# Changing an antibody Fv against a WxcM-like domain protein, one mutant at a time

The target is a WxcM-like domain-containing protein from an Acidobacteriota bacterium, possibly just one domain of it. The binder is an antibody Fv, a VH paired with a VL. Everything below about structure and binding is a structure prediction model's presumably reasonable guess, and none of it was measured.

Target: MSLNETRWIDIRHNDDARGTLTALEGDEFPFPVRRIFYMHGVPPGGERGAHAHRHTQQCLIAVAGAFRVDLSDGAATTTYVLDDPNRALYLPVMTWAHLRDFLPGTVALALCDTVYNPAHVVRSWDEYRRLVQETTSTR

Starting Fv: VH: EVQLVESGGGLVQPGGSLRLSCAASEITDDNDFYRWVRQAPGKGLEWVSDILEDVIIGYADSVKGRFSISRDNSKNTMYLQMSDLRAEDTAVYYCARWVSTSDDKSVVWGQGTTVTVSS VL: DIQMTQSPASLSASVGDRVTISCQASQDVGNNLNWYQHKPGRAPKLLIFDIDILATGVPSRFSGSGSGTHFTLTISSLQPEDIATYYCLQEESLPHTFGGGTKVEIK

Folding the sequences together gives this model.
């Protein structure tokens, strides 16, 4: 709900002459993973997102390449650059997210704690702001 | 406002094939979620298949291996290819699309197309 | 597969009555529970999604409640146009499954 809960998660990894192995296991992750998806082959100028999820926590990882993500809580917006496969960006529920500026060859990975349900996606900015105000008011 | 029109239903013998189409009246976003639902005579609604953009989500157990959902974004049309049709596939088939705009959170349905499988 | 059991299978009530329809899931379905209205000769209509959120254009006499495995659709004051069969749908697990339906009639 609030951007102050957004954070980087450093992912344990091991480097040697064969390359890097990066792993997330057990209690290292902030939620049980129910869905994984990844975006690749995004054309120049392509964008993804511009929505929020009512019930889904997410982690985003640039497993190859780089992209930007704009996060909003309805009042403030913060831009993050994802370019490190050993770091995840945690998005709490009801975080408005917009992904842009994908470099060629980028693979953006998303880890989610729910299965996909189109009814849980808020695609209207005006509706998003209304929902965020209602939640804050009802504390 | 998006409208959906199903077509391709008809009478077919057991073991036959049909391809159902679901054409949308307006250009849709790549993030669109489409669904097939059917109702056999005297029965309730049965979920058949979903597709998210061009990624197949799944199929009902009763049609797995025989039906294939797909989308053609250039024609703004979703398809249900039905093979090895059986008497129990006789139903009205509806397509559905999620709508989520600033003023509209709903599901748009077609009017239905009837498939009859009879020897 | 998650089995969805609706009760009652049918009911008759008078105009103005409060009507309650229940839906029981064989497993926890989280927030992935919708309600549909289906009138003969017409396409189904989404009434409620996410357990308790009314779809656009649905009258406020409809409400949803529940959690986990047990869910309820309520019509606070039955109207003649509410004659239909009502279905719950779970979208937590594949295959997605409808309940068996509840036919609502006017006495």
């Amino acid at each position: 709900m609030s951007l102050n809960e957004t954070r980087w998660i450093d992912i344990r990894h091991n480097d040697d002459a064969r390359g890097t192995l990066t792993a997330l296991e057990g209690d290292e992750f902030p939620f049980p993973v129910r869905r994984i998806f990844y975006m690749h082959g995004v054309p120049p100028g392509g964008e993804r997102g511009a929505h929020a999820h009512r019930h889904t926590q997410q982690c985003l990882i640039a497993v190859a390449g780089a992209f930007r993500v704009d996060l909003s809580d309805g009042a403030a917006t913060t831009t993050y650059v994802l370019d490190d496969p050993n770091r995840a960006l945690y998005l709490p529920v009801m975080t408005w997210a917009h992904l842009r500026d994908f470099l060629p060859g980028t693979v953006a990975l998303a880890l989610c704690d729910t299965v996909y349900n189109p009814a849980h996606v808020v695609r209207s900015w005006d509706e998003y702001r209304r929902l965020v105000q209602e939640t804050t008011s009802t504390r | 406002e998006v409208q959906l029109v199903e077509s391709g239903g008809g009478l077919v013998q057991p073991g036959g094939s049909l391809r159902l189409s679901c054409a949308a009246s307006e250009i849709t976003d790549d993030n669109d979620f489409y669904r097939w639902v059917r109702q056999a005579p005297g029965k309730g609604l049965e979920w058949v298949s979903d597709i998210l953009e061009d990624v197949i989500i799944g199929y009902a157990d009763s049609v797995k291996g025989r039906f294939s959902i797909s989308r053609d974004n250039s024609k703004n049309t979703m398809y249900l290819q039905m093979s090895d049709l059986r008497a129990e596939d006789t139903a009205v088939y509806y397509c559905a699309r999620w709508v989520s705009t600033s003023d509209d959170k709903s599901v748009v349905w077609g009017q239905g197309t009837t498939v009859t499988v009879s020897s | 597969d998650i089995q969805m059991t609706q009760s009652p299978a049918s009911l008759s009530a008078s105009v103005g009555d409060r009507v309650t329809i229940s839906c029981q899931a064989s497993q926890d379905v989280g927030n992935n529970l919708n309600w549909y209205q289906h009138k003969p000769g017409r396409a189904p209509k989404l009434l409620i999604f996410d357990i308790d959120i009314l779809a656009t254009g649905v009258p406020s006499r409809f409400s949803g409640s529940g959690s986990g495995t047990h869910f309820t659709l309520t019509i606070s004051s039955l109207q003649p146009e509410d004659i239909a069969t009502y279905y719950c749908l779970q979208e937590e697990s594949l295959p997605h499954t409808f309940g068996g339906g509840t036919k609502v009639e006017i006495k």

Positions are counted straight along each chain, not by an antibody numbering scheme.

The site on the target is rich in positive charge. R34 and R35 sit on strands, R54 and H55 in a loop, and R123 in another loop. Y116 and N117 lead into a short helical stretch, P118, A119 and H120, which offers proline and alanine surface beside a histidine. E127, on a helix, is the acidic exception.

In the starting model, VH covers the proline side. F33 in CDR-H1 and L52 in CDR-H2 rest on Y116, with F33 also reaching P118. In CDR-H3, W98 covers P118 and A119, while K105 forms a salt bridge with E127. N31 in CDR-H1 lies against R123. VL takes the histidine side. N31 and N32 in CDR-L1 and D50 in CDR-L2 all hydrogen-bond to H120, N31 through its backbone. D50 also bonds to H55, and N32 to N117. F49 covers A119, E91 in CDR-L3 bonds to N117, and E92 pairs with R34.

Each mutant below was made from the baseline, meaning the best design up to that point.

## VH N31W

Swapping the asparagine at VH position 31 for tryptophan made no real difference to predicted binding, so the baseline stayed as it was. This CDR-H1 residue lay against the target's R123 before the change, and the tryptophan lay against R123 after it. A large aromatic side chain can rest on an arginine, but so could the smaller polar one. The likely reason for the flat result is that the extra bulk found no additional partner.

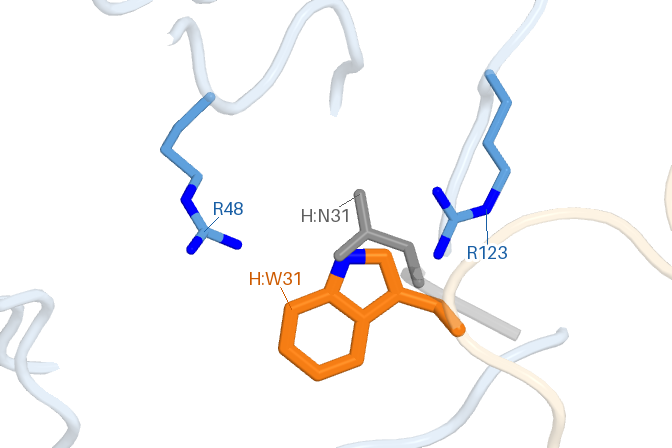
The VH N31W change near target residues R48 and R123, with the old side chain in gray, the new one in orange and the target in blue. The close-ups each come from a single predicted structure, whose polar contacts are dashed; the description keeps to bonds found in a majority of the models.

## VH S100I

With isoleucine in place of serine at VH position 100, the mutant was less likely to bind, by the model, and the change was dropped. S100 is in CDR-H3, where it made only slight contact with V121 and R123 of the target. The model could not place the isoleucine with confidence, so there are no new contacts to compare. A bulkier, greasy side chain may simply suit the space beside a charged arginine less well than a small polar one, but the contacts don't settle it.

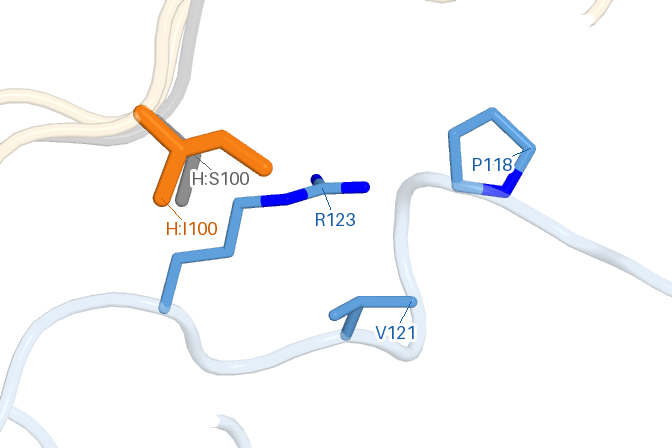
The VH S100I change, shown with target residues P118, V121 and R123.

## VL N31F

Replacing the CDR-L1 asparagine at VL position 31 with phenylalanine is predicted to be helpful, and this mutant became the new baseline. The old residue touched H55 on the target and hydrogen-bonded to H120 through its backbone. The phenylalanine kept the contact with H55, but that backbone bond was gone, and so was the bond from the neighboring VL N32 to H120. The gain therefore came despite fewer listed hydrogen bonds. A plausible reason is that an aromatic ring makes a better partner for the H55 ring than a small amide does.

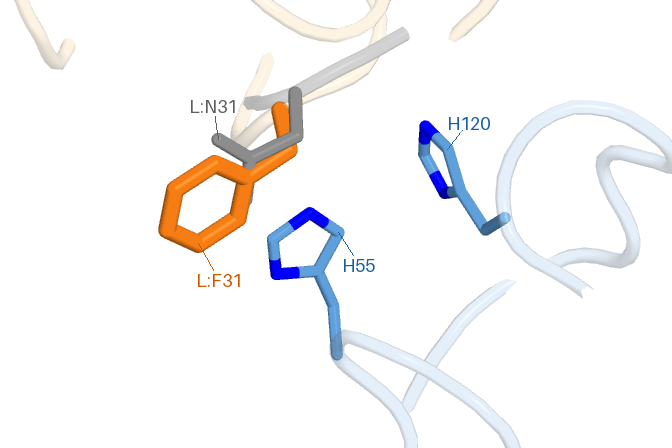
The VL N31F change, shown with target residues H55 and H120.

## VH W98V

Cutting the CDR-H3 tryptophan at VH position 98 down to valine is predicted to be very harmful, so the baseline kept W98. That tryptophan covered P118 and A119, at the start of the target's helical stretch. The model gave no trustworthy placement for the valine mutant. Valine is also hydrophobic, so greasiness alone was evidently not enough. The likely loss is the broad aromatic surface that the tryptophan laid over the proline and alanine.

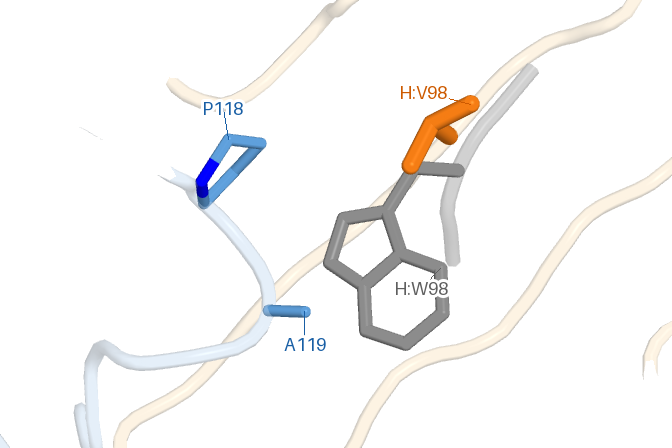
The VH W98V change, with the variant laid onto the earlier design's pose, near target residues P118 and A119.

## VH K105L

When the lysine at VH position 105 became leucine, the mutant was much less likely to bind, by the model, and K105 was retained. This CDR-H3 lysine formed a salt bridge with E127, the acidic residue in an otherwise mostly basic site. Leucine is fairly bulky but carries no charge, so it cannot replace that pairing. Losing the charge is the probable reason for the drop, though the mutant had no reliable pose in which to check it.

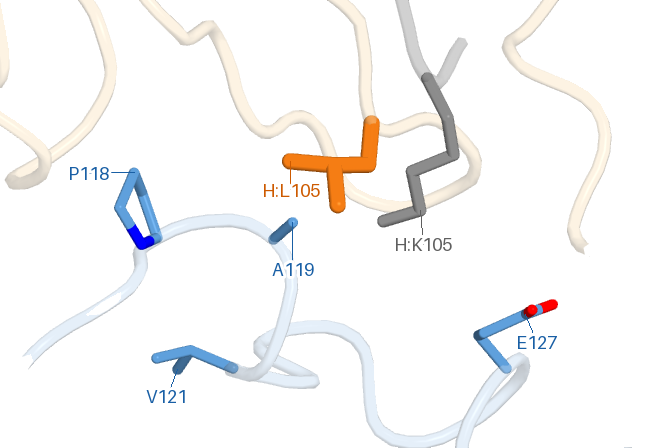
The VH K105L change, shown with target residues P118, A119, V121 and E127.

## VL N32L

Leucine at VL position 32, in place of asparagine, is predicted to be very harmful, and the change was not kept. In the baseline, this CDR-L1 asparagine hydrogen-bonded to N117 on the target. Leucine is close to asparagine in size, but its side chain cannot form hydrogen bonds. The mutant probably suffered by leaving the polar N117 facing a greasy group, although its own interface was not confidently modelled.

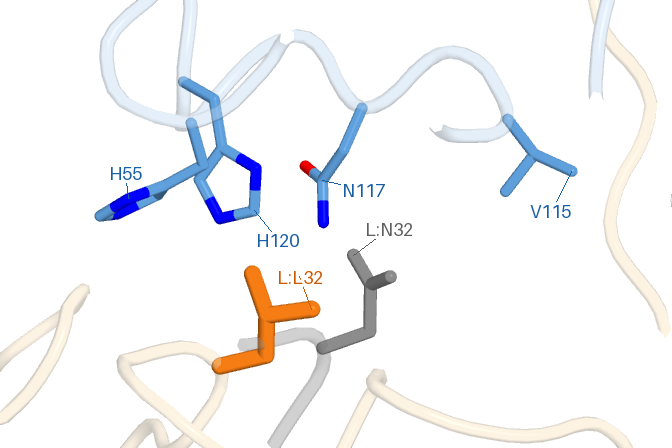
The VL N32L change, shown with target residues H55, V115, N117 and H120.

## VL F31E

Turning the newly acquired phenylalanine at VL position 31 into glutamate left the mutant much less likely to bind, by the model. The baseline kept F31. That ring lay against H55, and glutamate has no ring to offer. An acid near two histidines might look attractive on paper, yet the model found no convincing arrangement for it. The inference is that this spot rewards an aromatic surface more than a negative charge.

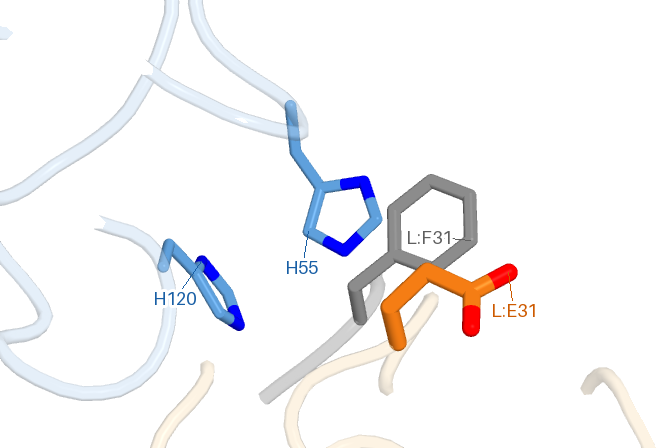
The VL F31E change, shown with target residues H55 and H120.

## VL D50N

Changing aspartate to asparagine at VL position 50 is one of the smallest swaps available, yet it is predicted to be very harmful, so D50 stayed. In the baseline, this CDR-L2 residue formed a salt bridge with R54, hydrogen-bonded to H55, and lay against both H55 and H120. Asparagine has nearly the same size and can still hydrogen-bond, but it has no negative charge. That points to the charge as the feature that matters beside R54, even though the mutant's pose was too uncertain to show what replaced it.

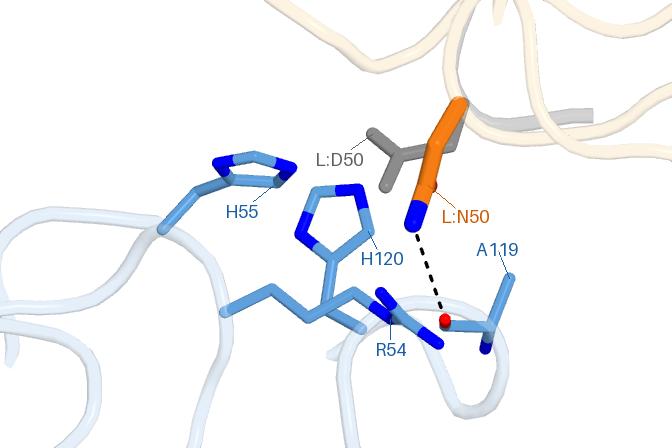
The VL D50N change, shown with target residues R54, H55, A119 and H120.

## VH S102P with VL D50P

This mutant carried two changes, proline for serine at VH position 102 and proline for aspartate at VL position 50. Together they made it much less likely to bind, by the model, and neither was kept. S102, in CDR-H3, made only light contact with S124, E127 and R130. D50 held the salt bridge with R54 and the bond to H55. Proline has neither charge nor a polar side chain, so losing D50 probably hurt, in line with the D50N result. What S102P did by itself can't be told from this pair.

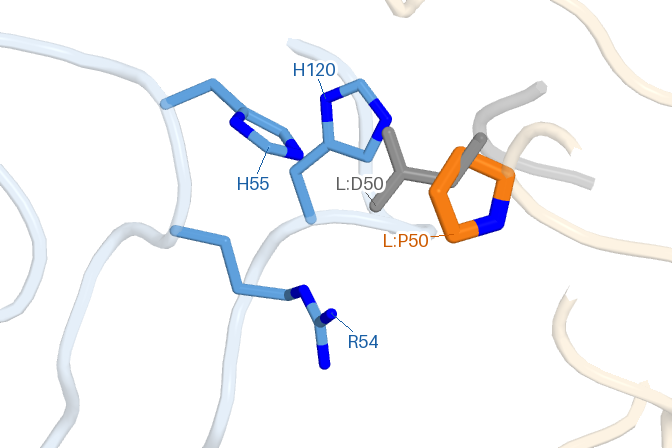
The VL D50P change, shown with target residues R54, H55 and H120.

## VL F31L with VL N32Q

Here two neighbors in CDR-L1 changed at once, phenylalanine to leucine at VL position 31 and asparagine to glutamine at VL position 32. The pair is predicted to be very harmful, and the baseline was left alone. F31 had been resting on H55, while N32 hydrogen-bonded to N117. Leucine keeps the greasiness but loses the ring. Glutamine keeps the amide on a longer side chain. Either could have caused the drop, and without a confident pose the blame can't be divided.

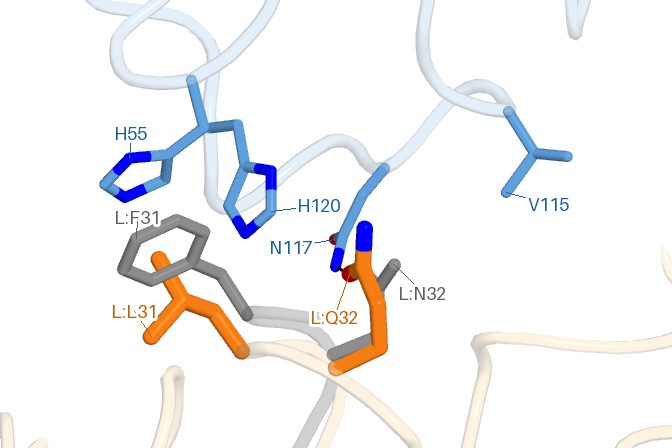
The VL F31L and N32Q changes, shown with target residues H55, V115, N117 and H120.

## VH F33L with VL I53S

Leucine replaced phenylalanine at VH position 33, and serine replaced isoleucine at VL position 53. By the model, this double mutant was much less likely to bind, so both original residues remained. F33, in CDR-H1, lay on P118, and I53, in CDR-L2, lay on R54. Both changes remove hydrophobic surface, a modest amount at 33 and more at 53. That may be why the mutant fared badly, but the two effects were not separated.

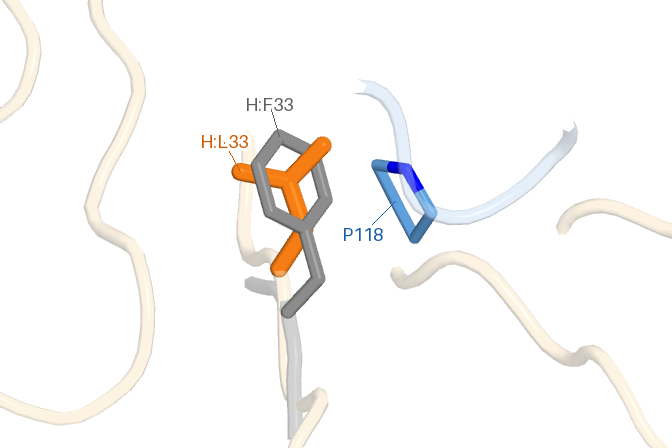
The VH F33L change, shown with target residue P118.

## VH F33D with VL E91D

This mutant put aspartate at VH position 33 in place of phenylalanine, and aspartate at VL position 91 in place of glutamate. The combination is predicted to be helpful and became the new baseline. F33 had rested on P118. D33 touched both P118 and Y116 and added a hydrogen bond to Y116. In CDR-L3, D91 kept the bond to N117 that E91 had made. Nearby, VH E53 gained a salt bridge with R35 and contact with Y116, and VH I56 also reached Y116. The added polar and charged contacts are a reasonable explanation, but this mutant alone doesn't show which change earned the gain.

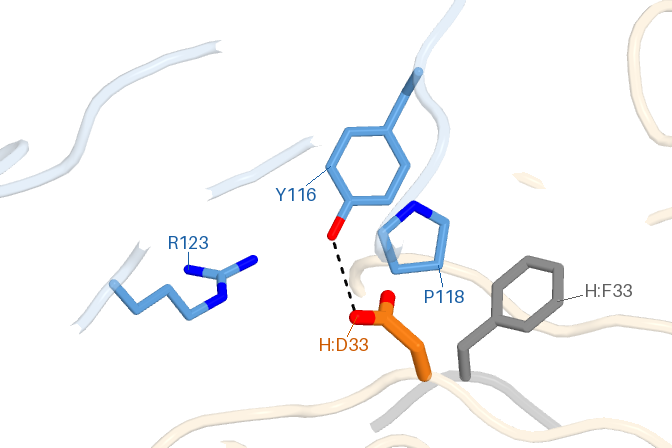
The VH F33D change, shown with target residues Y116, P118 and R123.

## VL F31Y

Tyrosine for phenylalanine at VL position 31 is predicted to be harmless, with no clear gain either, so the baseline kept F31. Both side chains lay against H55, and in both models the residue's backbone hydrogen-bonded to H120. The two differ by one hydroxyl group, which found no listed partner on the target. The shared aromatic ring is probably why they came out level.

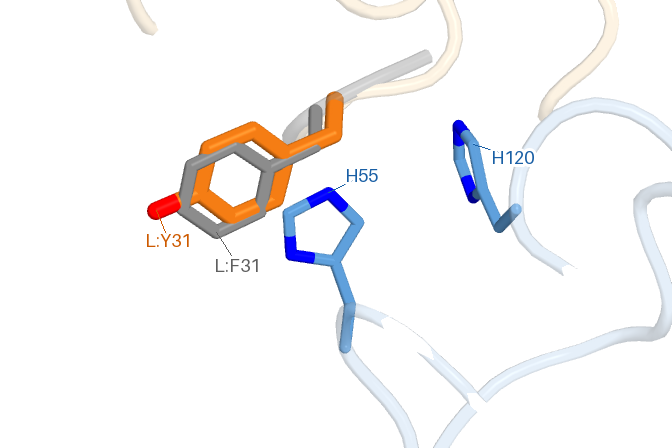
The VL F31Y change, shown with target residues H55 and H120.

## VL E92D

Shortening glutamate to aspartate at VL position 92 barely moved the prediction, and E92 was retained. This CDR-L3 residue forms a salt bridge with R34 on the target, and the aspartate formed it too. Both carry a negative charge, which is likely what the arginine needs here, and the shorter side chain could still reach.

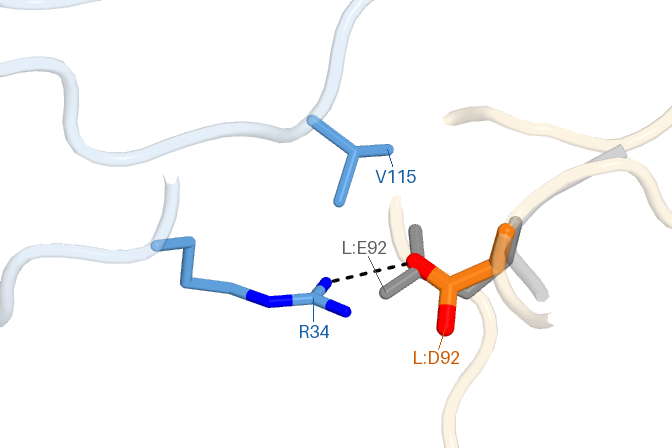
The VL E92D change, shown with target residues R34 and V115.

## VH D33I

Isoleucine in place of the new aspartate at VH position 33 made the mutant less likely to bind, by the model, and D33 stayed. The isoleucine still touched P118 but lost the hydrogen bond and contact with Y116. The neighboring contacts went as well: VH E53 no longer paired with R35 or touched Y116, and VH I56 let go of Y116. Since this was a single change, it supports D33 itself as useful in this baseline. A polar, charged side chain beside Y116 seems to suit the site better than a purely greasy one.

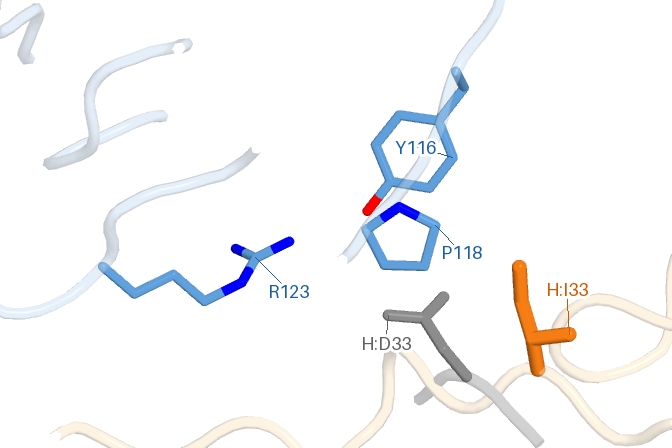
The VH D33I change, shown with target residues Y116, P118 and R123.

## VH V107W

Tryptophan for valine at VH position 107, late in CDR-H3, is predicted to be helpful, and the mutant replaced the baseline. V107 had no steady contact with the target, whereas W107 lay on P118. At the same time, the side chain of VH W98 gained a hydrogen bond to the backbone of P118, and VL D50 gained one to H120. The backbone bond from VL F31 to H120 was lost. The simplest reading is that a large aromatic surface put an idle position to work against the proline.

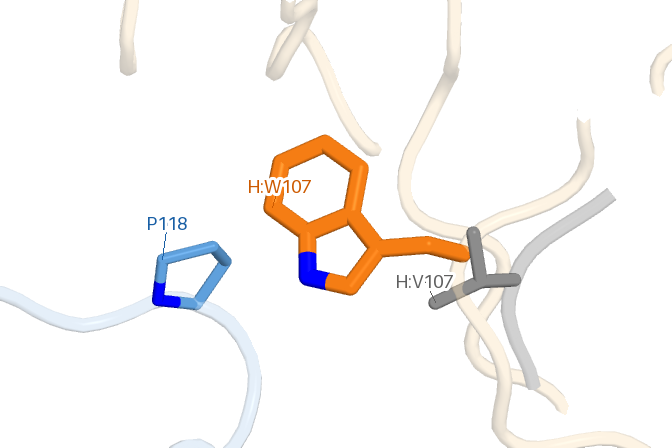
The VH V107W change, shown with target residue P118.

## The best design

The V107W mutant is the best of the series. It carries VL N31F, VH F33D, VL E91D and VH V107W, and by the model it is far more likely to bind than the starting Fv.

Best Fv: VH: EVQLVESGGGLVQPGGSLRLSCAASEITDDNDDYRWVRQAPGKGLEWVSDILEDVIIGYADSVKGRFSISRDNSKNTMYLQMSDLRAEDTAVYYCARWVSTSDDKSWVWGQGTTVTVSS VL: DIQMTQSPASLSASVGDRVTISCQASQDVGFNLNWYQHKPGRAPKLLIFDIDILATGVPSRFSGSGSGTHFTLTISSLQPEDIATYYCLQDESLPHTFGGGTKVEIK

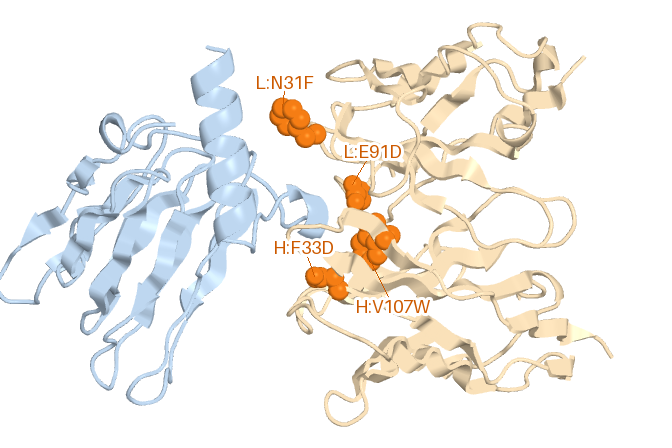
The whole complex, with the target in pale blue, the binder in pale orange, and the side chains that differ from the start as orange spheres.

## What this target wants from a binder

The predictions favor aromatic surface over P118 and A119. VH W98 is the clearest case, since valine there was very harmful, and W107 adds to the cover on P118. VL position 31, against H55, also favors a ring: phenylalanine beat asparagine, tyrosine matched it, and glutamate failed. Leucine failed there too, but only alongside a second change.

Charges should be matched to their partners. The arginines and histidines favor acids, with VL D50 near R54, H55 and H120, VL E92 on R34, and VH E53 on R35. At position 50 even the neutral look-alike asparagine was very harmful, while at 92 either acid served. E127 calls for the opposite, a positive side chain such as VH K105.

Polar spots should stay polar. VL N32 answers N117, and leucine there did badly. VH D33 bonds to Y116 and outdid isoleucine, though its first gain arrived together with VL E91D, whose own share is unknown.

What to avoid, then, is trading a charged or hydrogen-bonding residue for a greasy one of similar size, or trimming the large aromatic residues at the proline. Bulk by itself is no remedy: it helped at VH 107, did nothing at VH 31, and isoleucine at VH 100 was harmful.